# An antibody Fv against the strand face of a bacterial mRNA interferase

The surface that this antibody Fv covered on a bacterial mRNA interferase consisted of β-strands, bordered by loops and a short helix. Isoleucines lay among charged and polar side chains, giving the site a mixed character. All structures here were predicted, and all outcomes were calculated from their interfaces rather than measured.

Target sequence: MELNRGDIVIVNLYPKKGDEVGKIRPAVIISGNDENSILDTVILLPFSTDLLDDMFPYRLRIEKRDNLKENSDILINQIRTLSKTRIKEKIAKLSNEEYDLVIQALCKNFQ

Starting Fv: VH: QVQLVQSGAEVKKPGASVKVSCKASGYTFPGFFLHWVRQAPGQGLEWMGYILPEYRLVKYNEKFKGKATMTSDTSASTAYMELSSLRSDDTAVYYCARLVDEGEEDSYWGQGTTVTVSS VL: DIVMTQSPSTLSASVGDRVTITCKASQSVLTTLAWYQQKPGKAPKLLISDTSTLGSGVPSRFSGSGSGTEFTLTISSLQPDDFATYFCQQDRFGTVTFGQGTKLEIK

Modelled complex:
Amino acid sequence: MELNRGDIVIVNLYPKKGDEVGKIRPAVIISGNDENSILDTVILLPFSTDLLDDMFPYRLRIEKRDNLKENSDILINQIRTLSKTRIKEKIAKLSNEEYDLVIQALCKNFQ
Amino acid sequence: QVQLVQSGAEVKKPGASVKVSCKASGYTFPGFFLHWVRQAPGQGLEWMGYILPEYRLVKYNEKFKGKATMTSDTSASTAYMELSSLRSDDTAVYYCARLVDEGEEDSYWGQGTTVTVSS
Amino acid sequence: DIVMTQSPSTLSASVGDRVTITCKASQSVLTTLAWYQQKPGKAPKLLISDTSTLGSGVPSRFSGSGSGTEFTLTISSLQPDDFATYFCQQDRFGTVTFGQGTKLEIK
Repeated sequence: MELNRGDIVIVNLYPKKGDEVGKIRPAVIISGNDENSILDTVILLPFSTDLLDDMFPYRLRIEKRDNLKENSDILINQIRTLSKTRIKEKIAKLSNEEYDLVIQALCKNFQ
Repeated sequence: QVQLVQSGAEVKKPGASVKVSCKASGYTFPGFFLHWVRQAPGQGLEWMGYILPEYRLVKYNEKFKGKATMTSDTSASTAYMELSSLRSDDTAVYYCARLVDEGEEDSYWGQGTTVTVSS
Repeated sequence: DIVMTQSPSTLSASVGDRVTITCKASQSVLTTLAWYQQKPGKAPKLLISDTSTLGSGVPSRFSGSGSGTEFTLTISSLQPDDFATYFCQQDRFGTVTFGQGTKLEIK
């Protein structure tokens, strides 16, 4: 599976057993395509369907699309580096404009 | 403890349909993939697809598109698989399962539902 | 589109023997390979996950190795309880594929 920046994927975020920790959820790949093609890991931001208005730059609202069936907030402050083996399926993609907003929001969280 | 309890055996005529249920307990049902796997008599295991209820995501093995329909009822912690236009070669044991995934130490399988299609 | 091919299809062995079953993938699955044991009339049981990690409660005589396209399940000293059919499984590319199975018969 080729993984590109802005791809929305289903990811397993937990290595631990148990019902409370075995959360599978959508996330967006934010790492660049050169890194994605060379390394065994990707950098991503998870989604939440528990929507909170006016939370920029900590959250960015995106609309449902393709196999992403629910409007979601991208959790900008919950950046993860994960093995590609934890990526289960590519389900949608951000527009270039949305990707740029995600990067803008992420950078604001470091200022 | 995780448990998957399936509906009972079914005998059907060709052309009919059947709906197999899989009731889950002991875990947060919507948050995990639930797979369907069939096994024809004397044959190996064949993956049919999965459902991820929280995100209403369904993926079918291409072989079973149009044959199988997978749904769930989150309030009942129950998954369903419906098989349509049954033929004799649909005779098999059908399992629901939480297959092993990265970071897990076990898989969990239902007891199986035998579907027999005969005239 | 990944085909998993097990060999041998049937294996006869005696109690105490070392037994090796192989699984070959048509494309690299890295280390995302599991092994299952199934006895007649029963659902499959996990033996090995992630190529080499023993499942919960699985005896240490079972071990797994390999990477990429070739994987091996080994039973170091065969016991009467090991009569069963064994399946490998991959899930890397958004689909799940099982090997065709290896029936282990005790002489």

Binder residues carry H: or L: for the heavy or light chain, with sequential numbering along each; target residues have no prefix. Each mutant was made from, and compared with, the incumbent, the best design up to that point.

Initially, H:Phe33, H:Leu52 and H:Leu57 together covered Ile10, Ile24 and Ile91 on the strands. CDR-H2 also reached the loop bearing Lys69 and Glu70, while CDR-H3 met Asn12, Thr85 and Lys88. The light chain touched Met1 and Thr85.

## Around Lys88 and the Tyr14 loop

H:K59L/H:D101T brought a large predicted loss. In CDR-H3, H:Asp101 had formed a hydrogen bond to Asn12 and a salt bridge with Lys88, whereas H:Lys59 in CDR-H2 only grazed Glu89. Removing the carboxylate was a plausible cause, but the mutant could not be placed reliably on the target, and neither mutation was tested alone.

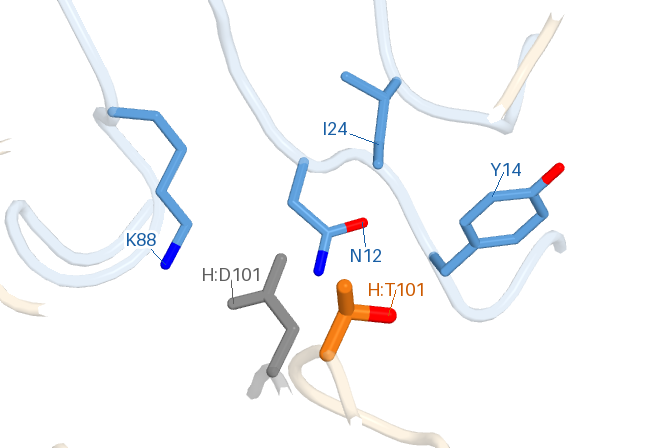
H:D101T is shown with the old side chain gray, the new one orange, and target Asn12, Tyr14, Ile24 and Lys88 blue. Here and below, any dashes link polar atoms that lie close in one sampled model; the discussion ignores those that don't recur across predictions.

H:F32Y/H:G103D left the prediction essentially unchanged. The CDR-H1 ring exchanged contact with Gly22 for contact with Tyr14. In CDR-H3, where glycine had brushed Tyr14 and Pro15, H:Asp103 formed a salt bridge with Arg86. The new charge pair did not translate into a net advantage, and the incumbent stayed.

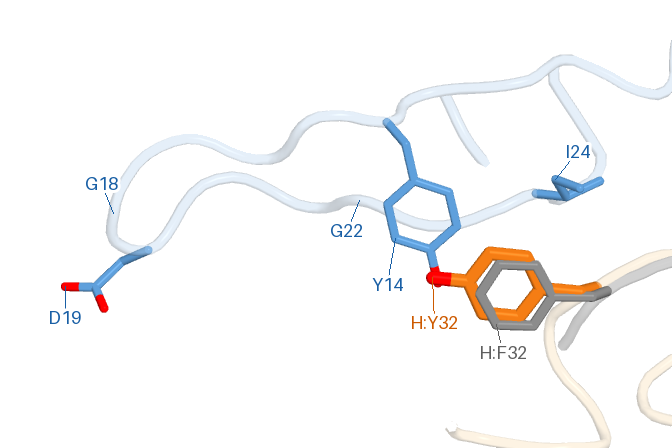
H:F32Y is shown with target Tyr14, Gly22 and Ile24.

The calculation was indifferent to L:G55A. This CDR-L2 position made no persistent target contact as either glycine or alanine, and the mutation was not kept.

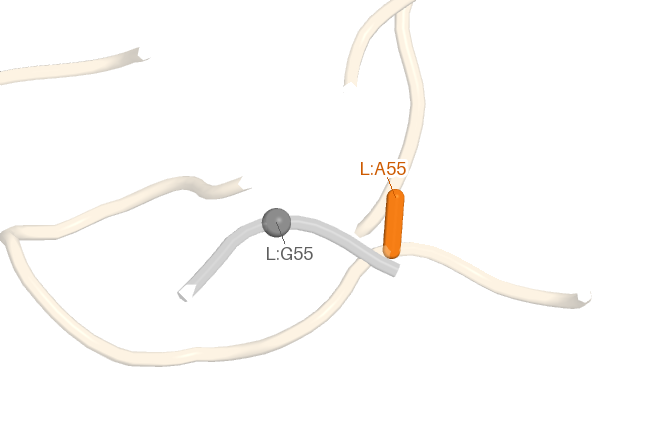
L:G55A is shown with no target residue near enough to draw.

H:E104I was favored by the calculation and entered the incumbent. The CDR-H3 glutamate had lacked a steady partner, but isoleucine rested against Tyr14, and the backbone of H:Gly31 gained a hydrogen bond to the same tyrosine. A nonpolar side chain probably suited the aromatic ring better than a strongly hydrated carboxylate. The gain came despite H:Leu57 parting from Asn67 and L:Thr32 from Thr85.

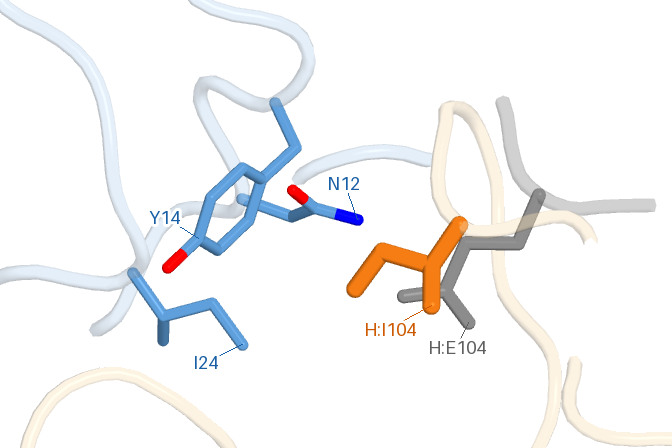
H:E104I is shown beside target Asn12, Tyr14 and Ile24.

## CDR-H2, the Lys69 loop and the periphery

H:R56E/H:I104L was predicted to bind much worse. H:Arg56 had lain along Lys69, hydrogen-bonded to its backbone and paired with Glu70; glutamate retained none of this. H:Leu104 still touched Tyr14, although the H:Gly31 hydrogen bond disappeared. Charge reversal near Glu70 seemed the likelier cause, but the leucine could have contributed.

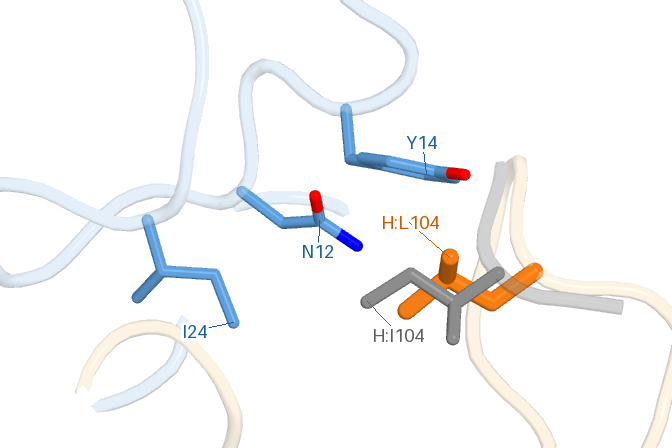
H:I104L appears with target Asn12, Tyr14 and Ile24.

H:P53A/L:T51I gave a predicted gain, and both mutations were carried forward. Neither position, in CDR-H2 and CDR-L2 respectively, held a steady target contact before or after. Elsewhere, the H:Arg56 backbone gained a hydrogen bond to Lys69, L:Asp91 paired with Lys88, and L:Phe93 reached Lys84. The loops may have settled differently, though the effect could not be assigned to either mutation.

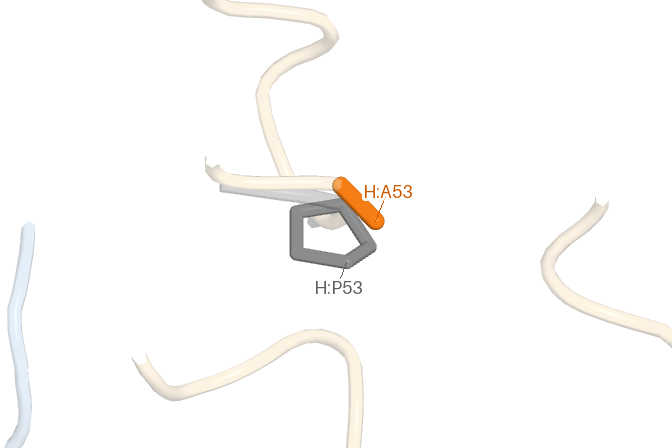
H:P53A appears with no target residue close enough to include.

H:R56Y/H:G103D came out about level with the incumbent, which was retained. Tyrosine lay against Lys69 and Glu70 without the arginine's hydrogen bonds or salt bridge, and the H:Gly31 bond to Tyr14 was lost. Meanwhile, H:Asp103 packed against Tyr14 and Pro15 and paired with Arg86. Gains at one site may have offset losses at the other.

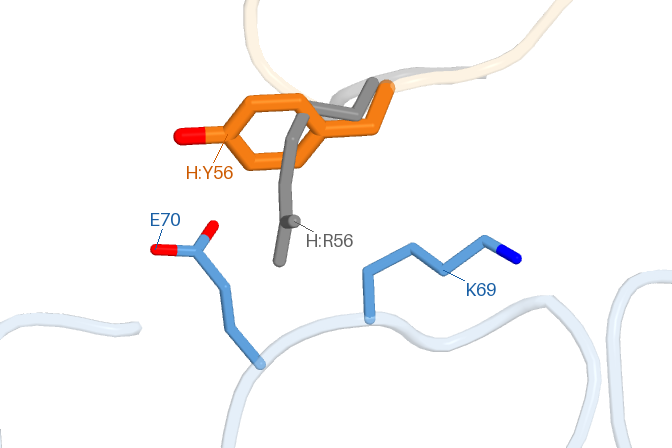
H:R56Y is shown beside target Lys69 and Glu70.

The calculation strongly disfavored H:Y50K/H:R56S. In CDR-H2, H:Tyr50 had hydrogen-bonded to Glu89, whereas lysine found no lasting partner despite its complementary charge. Serine still touched Lys69 but lacked the arginine's polar interactions. H:Tyr55 gained contact with Thr49, but H:Phe33 and L:Asp91 lost Lys88, and L:Phe93 lost Lys84, suggesting that the paired mutations disturbed a wider area.

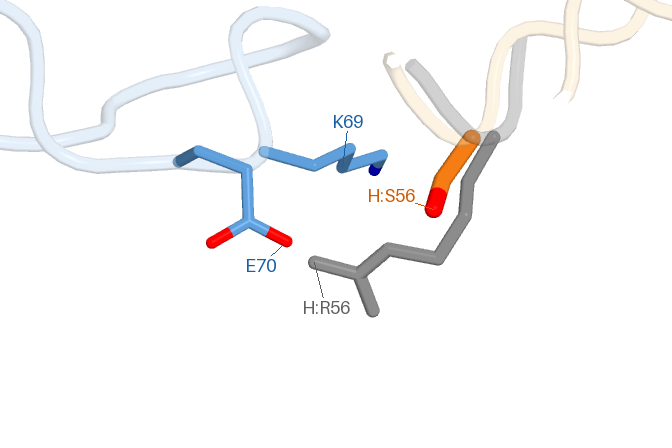
H:R56S is shown beside target Lys69 and Glu70.

L:G55A, tried again in the newer incumbent, made no appreciable difference to the prediction and was not adopted. The position remained without a steady target contact, and the separation of L:Phe93 from Lys84 carried no evident cost.

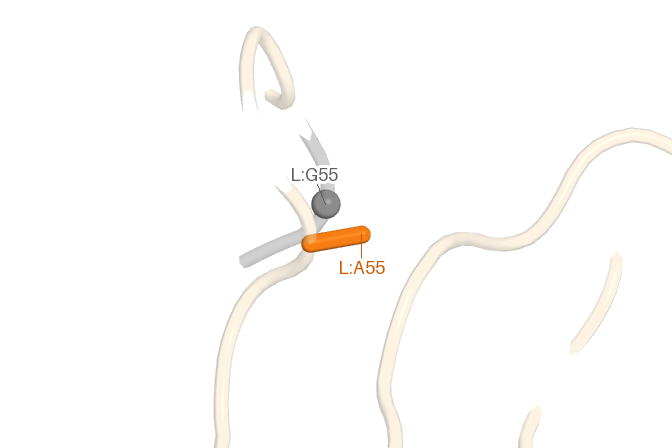
L:G55A appears without target residues, none being close enough to draw.

## The strands bearing Ile24, Lys88 and Glu89

H:K59E was predicted to bind worse. Lysine had only skimmed Lys88 and Glu89, but glutamate placed a negative charge near Glu89, and the H:Gly31 hydrogen bond was also lost. Repulsion was the likely explanation: even a position with little direct contact can be sensitive to nearby charge.

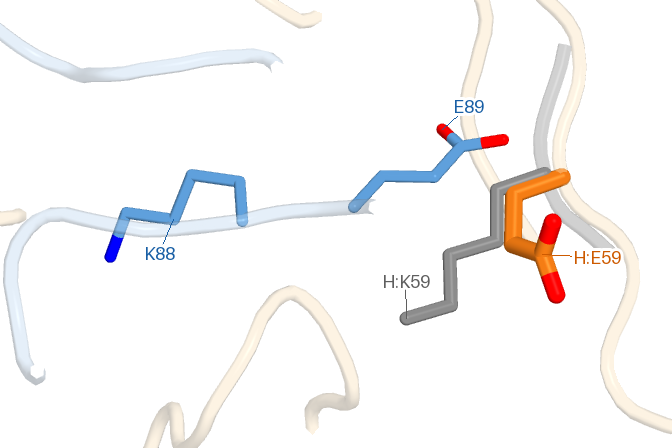
H:K59E is drawn with target Lys88 and Glu89.

A large predicted loss followed H:F33R in CDR-H1. Like phenylalanine, arginine lay against Ile24 and Lys88, but it brought a positive charge close to the lysine. A new hydrogen bond from H:Lys59 to the Lys88 backbone did not compensate. An uncharged ring probably matched the isoleucine and the lysine's hydrocarbon stem far better.

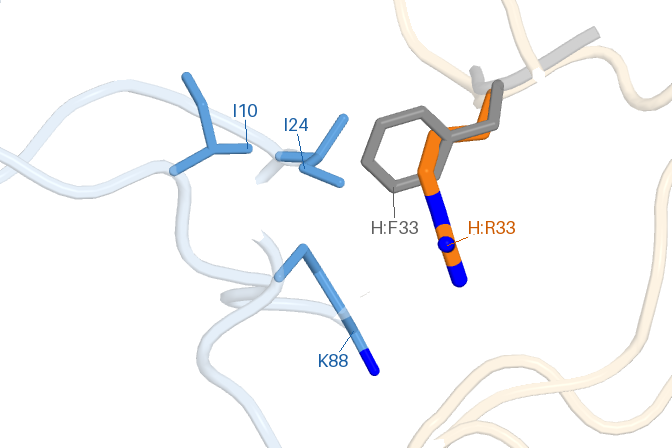
H:F33R is drawn with target Ile10, Ile24 and Lys88.

H:Y55F/L:D91G was disfavored by the calculation. Without its hydroxyl, the CDR-H2 ring still covered Arg25 and Pro26 and also reached Thr49, while glycine in CDR-L3 gave up the salt bridge to Lys88. The hydrogen bonds from H:Asp101 to Asn12 and from the H:Arg56 backbone to Lys69 vanished, as did H:Leu57 packing against Ile91. The cost may have been spread over these changes, and either mutation could have been responsible.

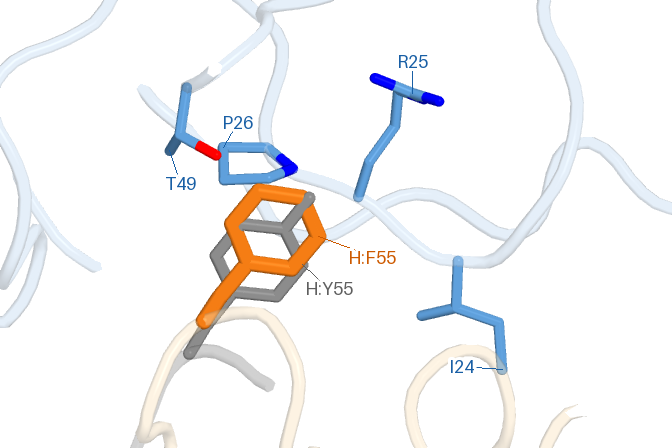
H:Y55F appears among target Ile24, Arg25, Pro26 and Thr49.

## The bordering loops and helix

H:R56H/H:G103R produced a predicted loss. Histidine touched Lys69 and hydrogen-bonded to Glu70, but lost the salt bridge and the hydrogen bonds to Lys69. H:Arg103 packed against Tyr14 and Pro15, as aspartate had, yet set a positive charge near Arg86. Weaker pairing at one site and repulsion at the other probably both counted.

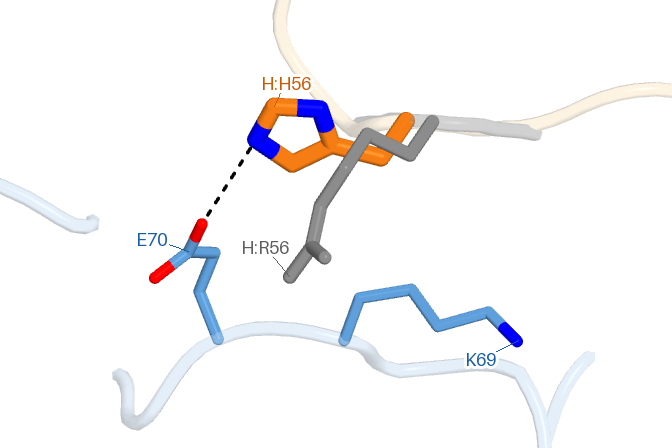
H:R56H is shown beside target Lys69 and Glu70.

H:G31V/H:F33Y was predicted to bind far worse. Valine met Lys23, and the glycine's backbone hydrogen bond to Tyr14 was gone. Tyrosine preserved the ring contacts with Ile24 and Lys88, but H:Leu52 no longer packed against Ile24, nor H:Glu102 against Arg86. Added bulk at either CDR-H1 position may have displaced the neighboring loops.

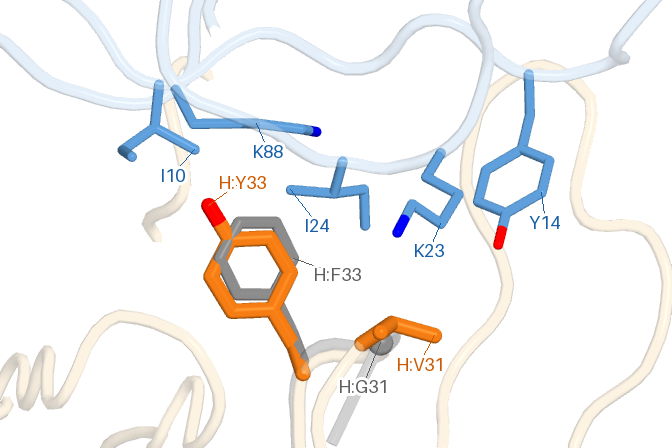
H:G31V/H:F33Y is shown with target Ile10, Tyr14, Lys23, Ile24 and Lys88.

H:F32H was neither favored nor disfavored, and the incumbent stood. Phenylalanine by now rested against Tyr14; histidine kept that contact and added a hydrogen bond to it, while the H:Gly31 bond was lost. One polar interaction may simply have replaced another.

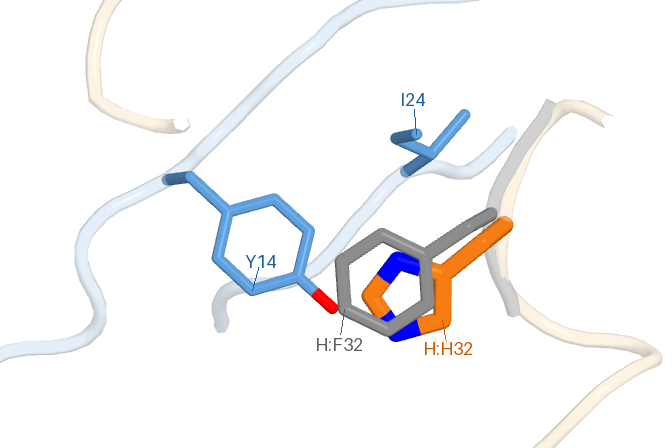
H:F32H is drawn with target Tyr14 and Ile24.

L:R92L was predicted to bind better and became the incumbent. Neither side chain at this CDR-L3 position engaged the target steadily. L:Thr32 regained Thr85, while the H:Gly31 hydrogen bond and the L:Asp91 salt bridge disappeared, so the contacts did not readily explain the gain. Removing a positive charge near the helix bearing Lys84 may have helped.

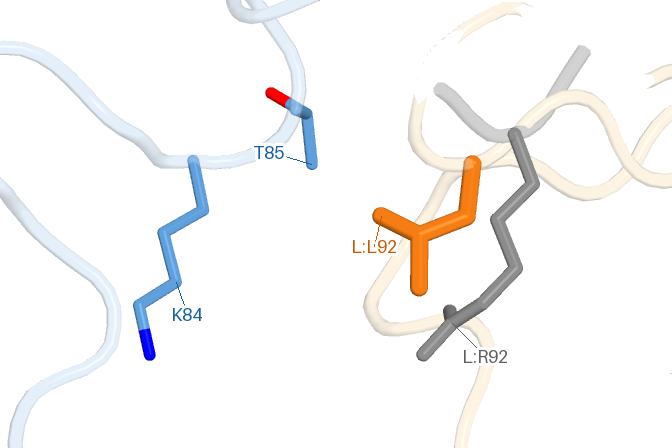
L:R92L is shown near target Lys84 and Thr85.

## The interface as a whole

The best design of the series combined H:P53A/H:E104I/L:T51I/L:R92L and was predicted to bind far better than the start, with a confidently modelled interface.

Final Fv: VH: QVQLVQSGAEVKKPGASVKVSCKASGYTFPGFFLHWVRQAPGQGLEWMGYILAEYRLVKYNEKFKGKATMTSDTSASTAYMELSSLRSDDTAVYYCARLVDEGIEDSYWGQGTTVTVSS VL: DIVMTQSPSTLSASVGDRVTITCKASQSVLTTLAWYQQKPGKAPKLLISDISTLGSGVPSRFSGSGSGTEFTLTISSLQPDDFATYFCQQDLFGTVTFGQGTKLEIK

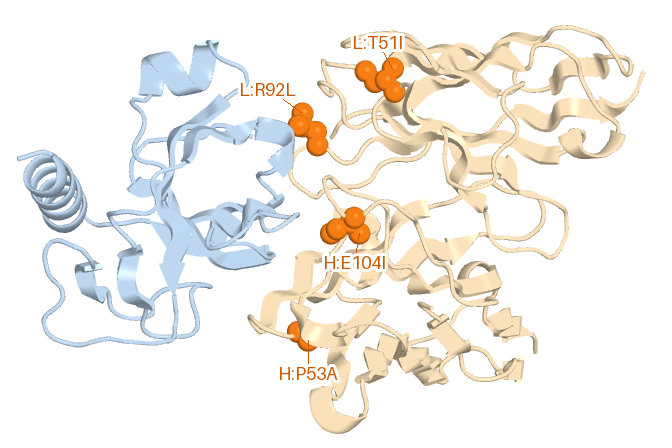
The final complex is shown with the target pale blue, the binder pale orange, and side chains that differ from the start as orange spheres.

The predictions favored a nonpolar center: H:Phe33, H:Leu52 and H:Leu57 over the strand isoleucines, with H:Tyr55 against Arg25 and Pro26. Tyr14 was suited by hydrophobic H:Ile104 and a ring at H:32, where phenylalanine and histidine served about equally. On the light chain, L:Leu30 and L:Thr32 met Thr85, L:Phe93 covered Met1, Leu3, Lys84 and Ile87, and L:Gly94 bonded backbone to backbone with Lys88. Leucine was preferred to arginine at L:92.

Around that center, the favored design matched polar partners: H:Tyr50 with Glu89, H:Arg56 with Lys69 and Glu70, H:Asp101 with Asn12 and Lys88, and H:Glu102 with Thr85 and Arg86. None was mutated alone, so their individual weights remained uncertain, and tyrosine was tolerated at H:56 alongside H:Asp103.

Above all, the predictions favored avoiding like charges, most clearly arginine at H:33 beside Lys88 and glutamate at H:59 beside Glu89. Paired mutations argued more tentatively against an acidic or small residue at H:56, a positive charge at H:50 or H:103, loss of the H:101 carboxylate, and added bulk at H:31 and H:33.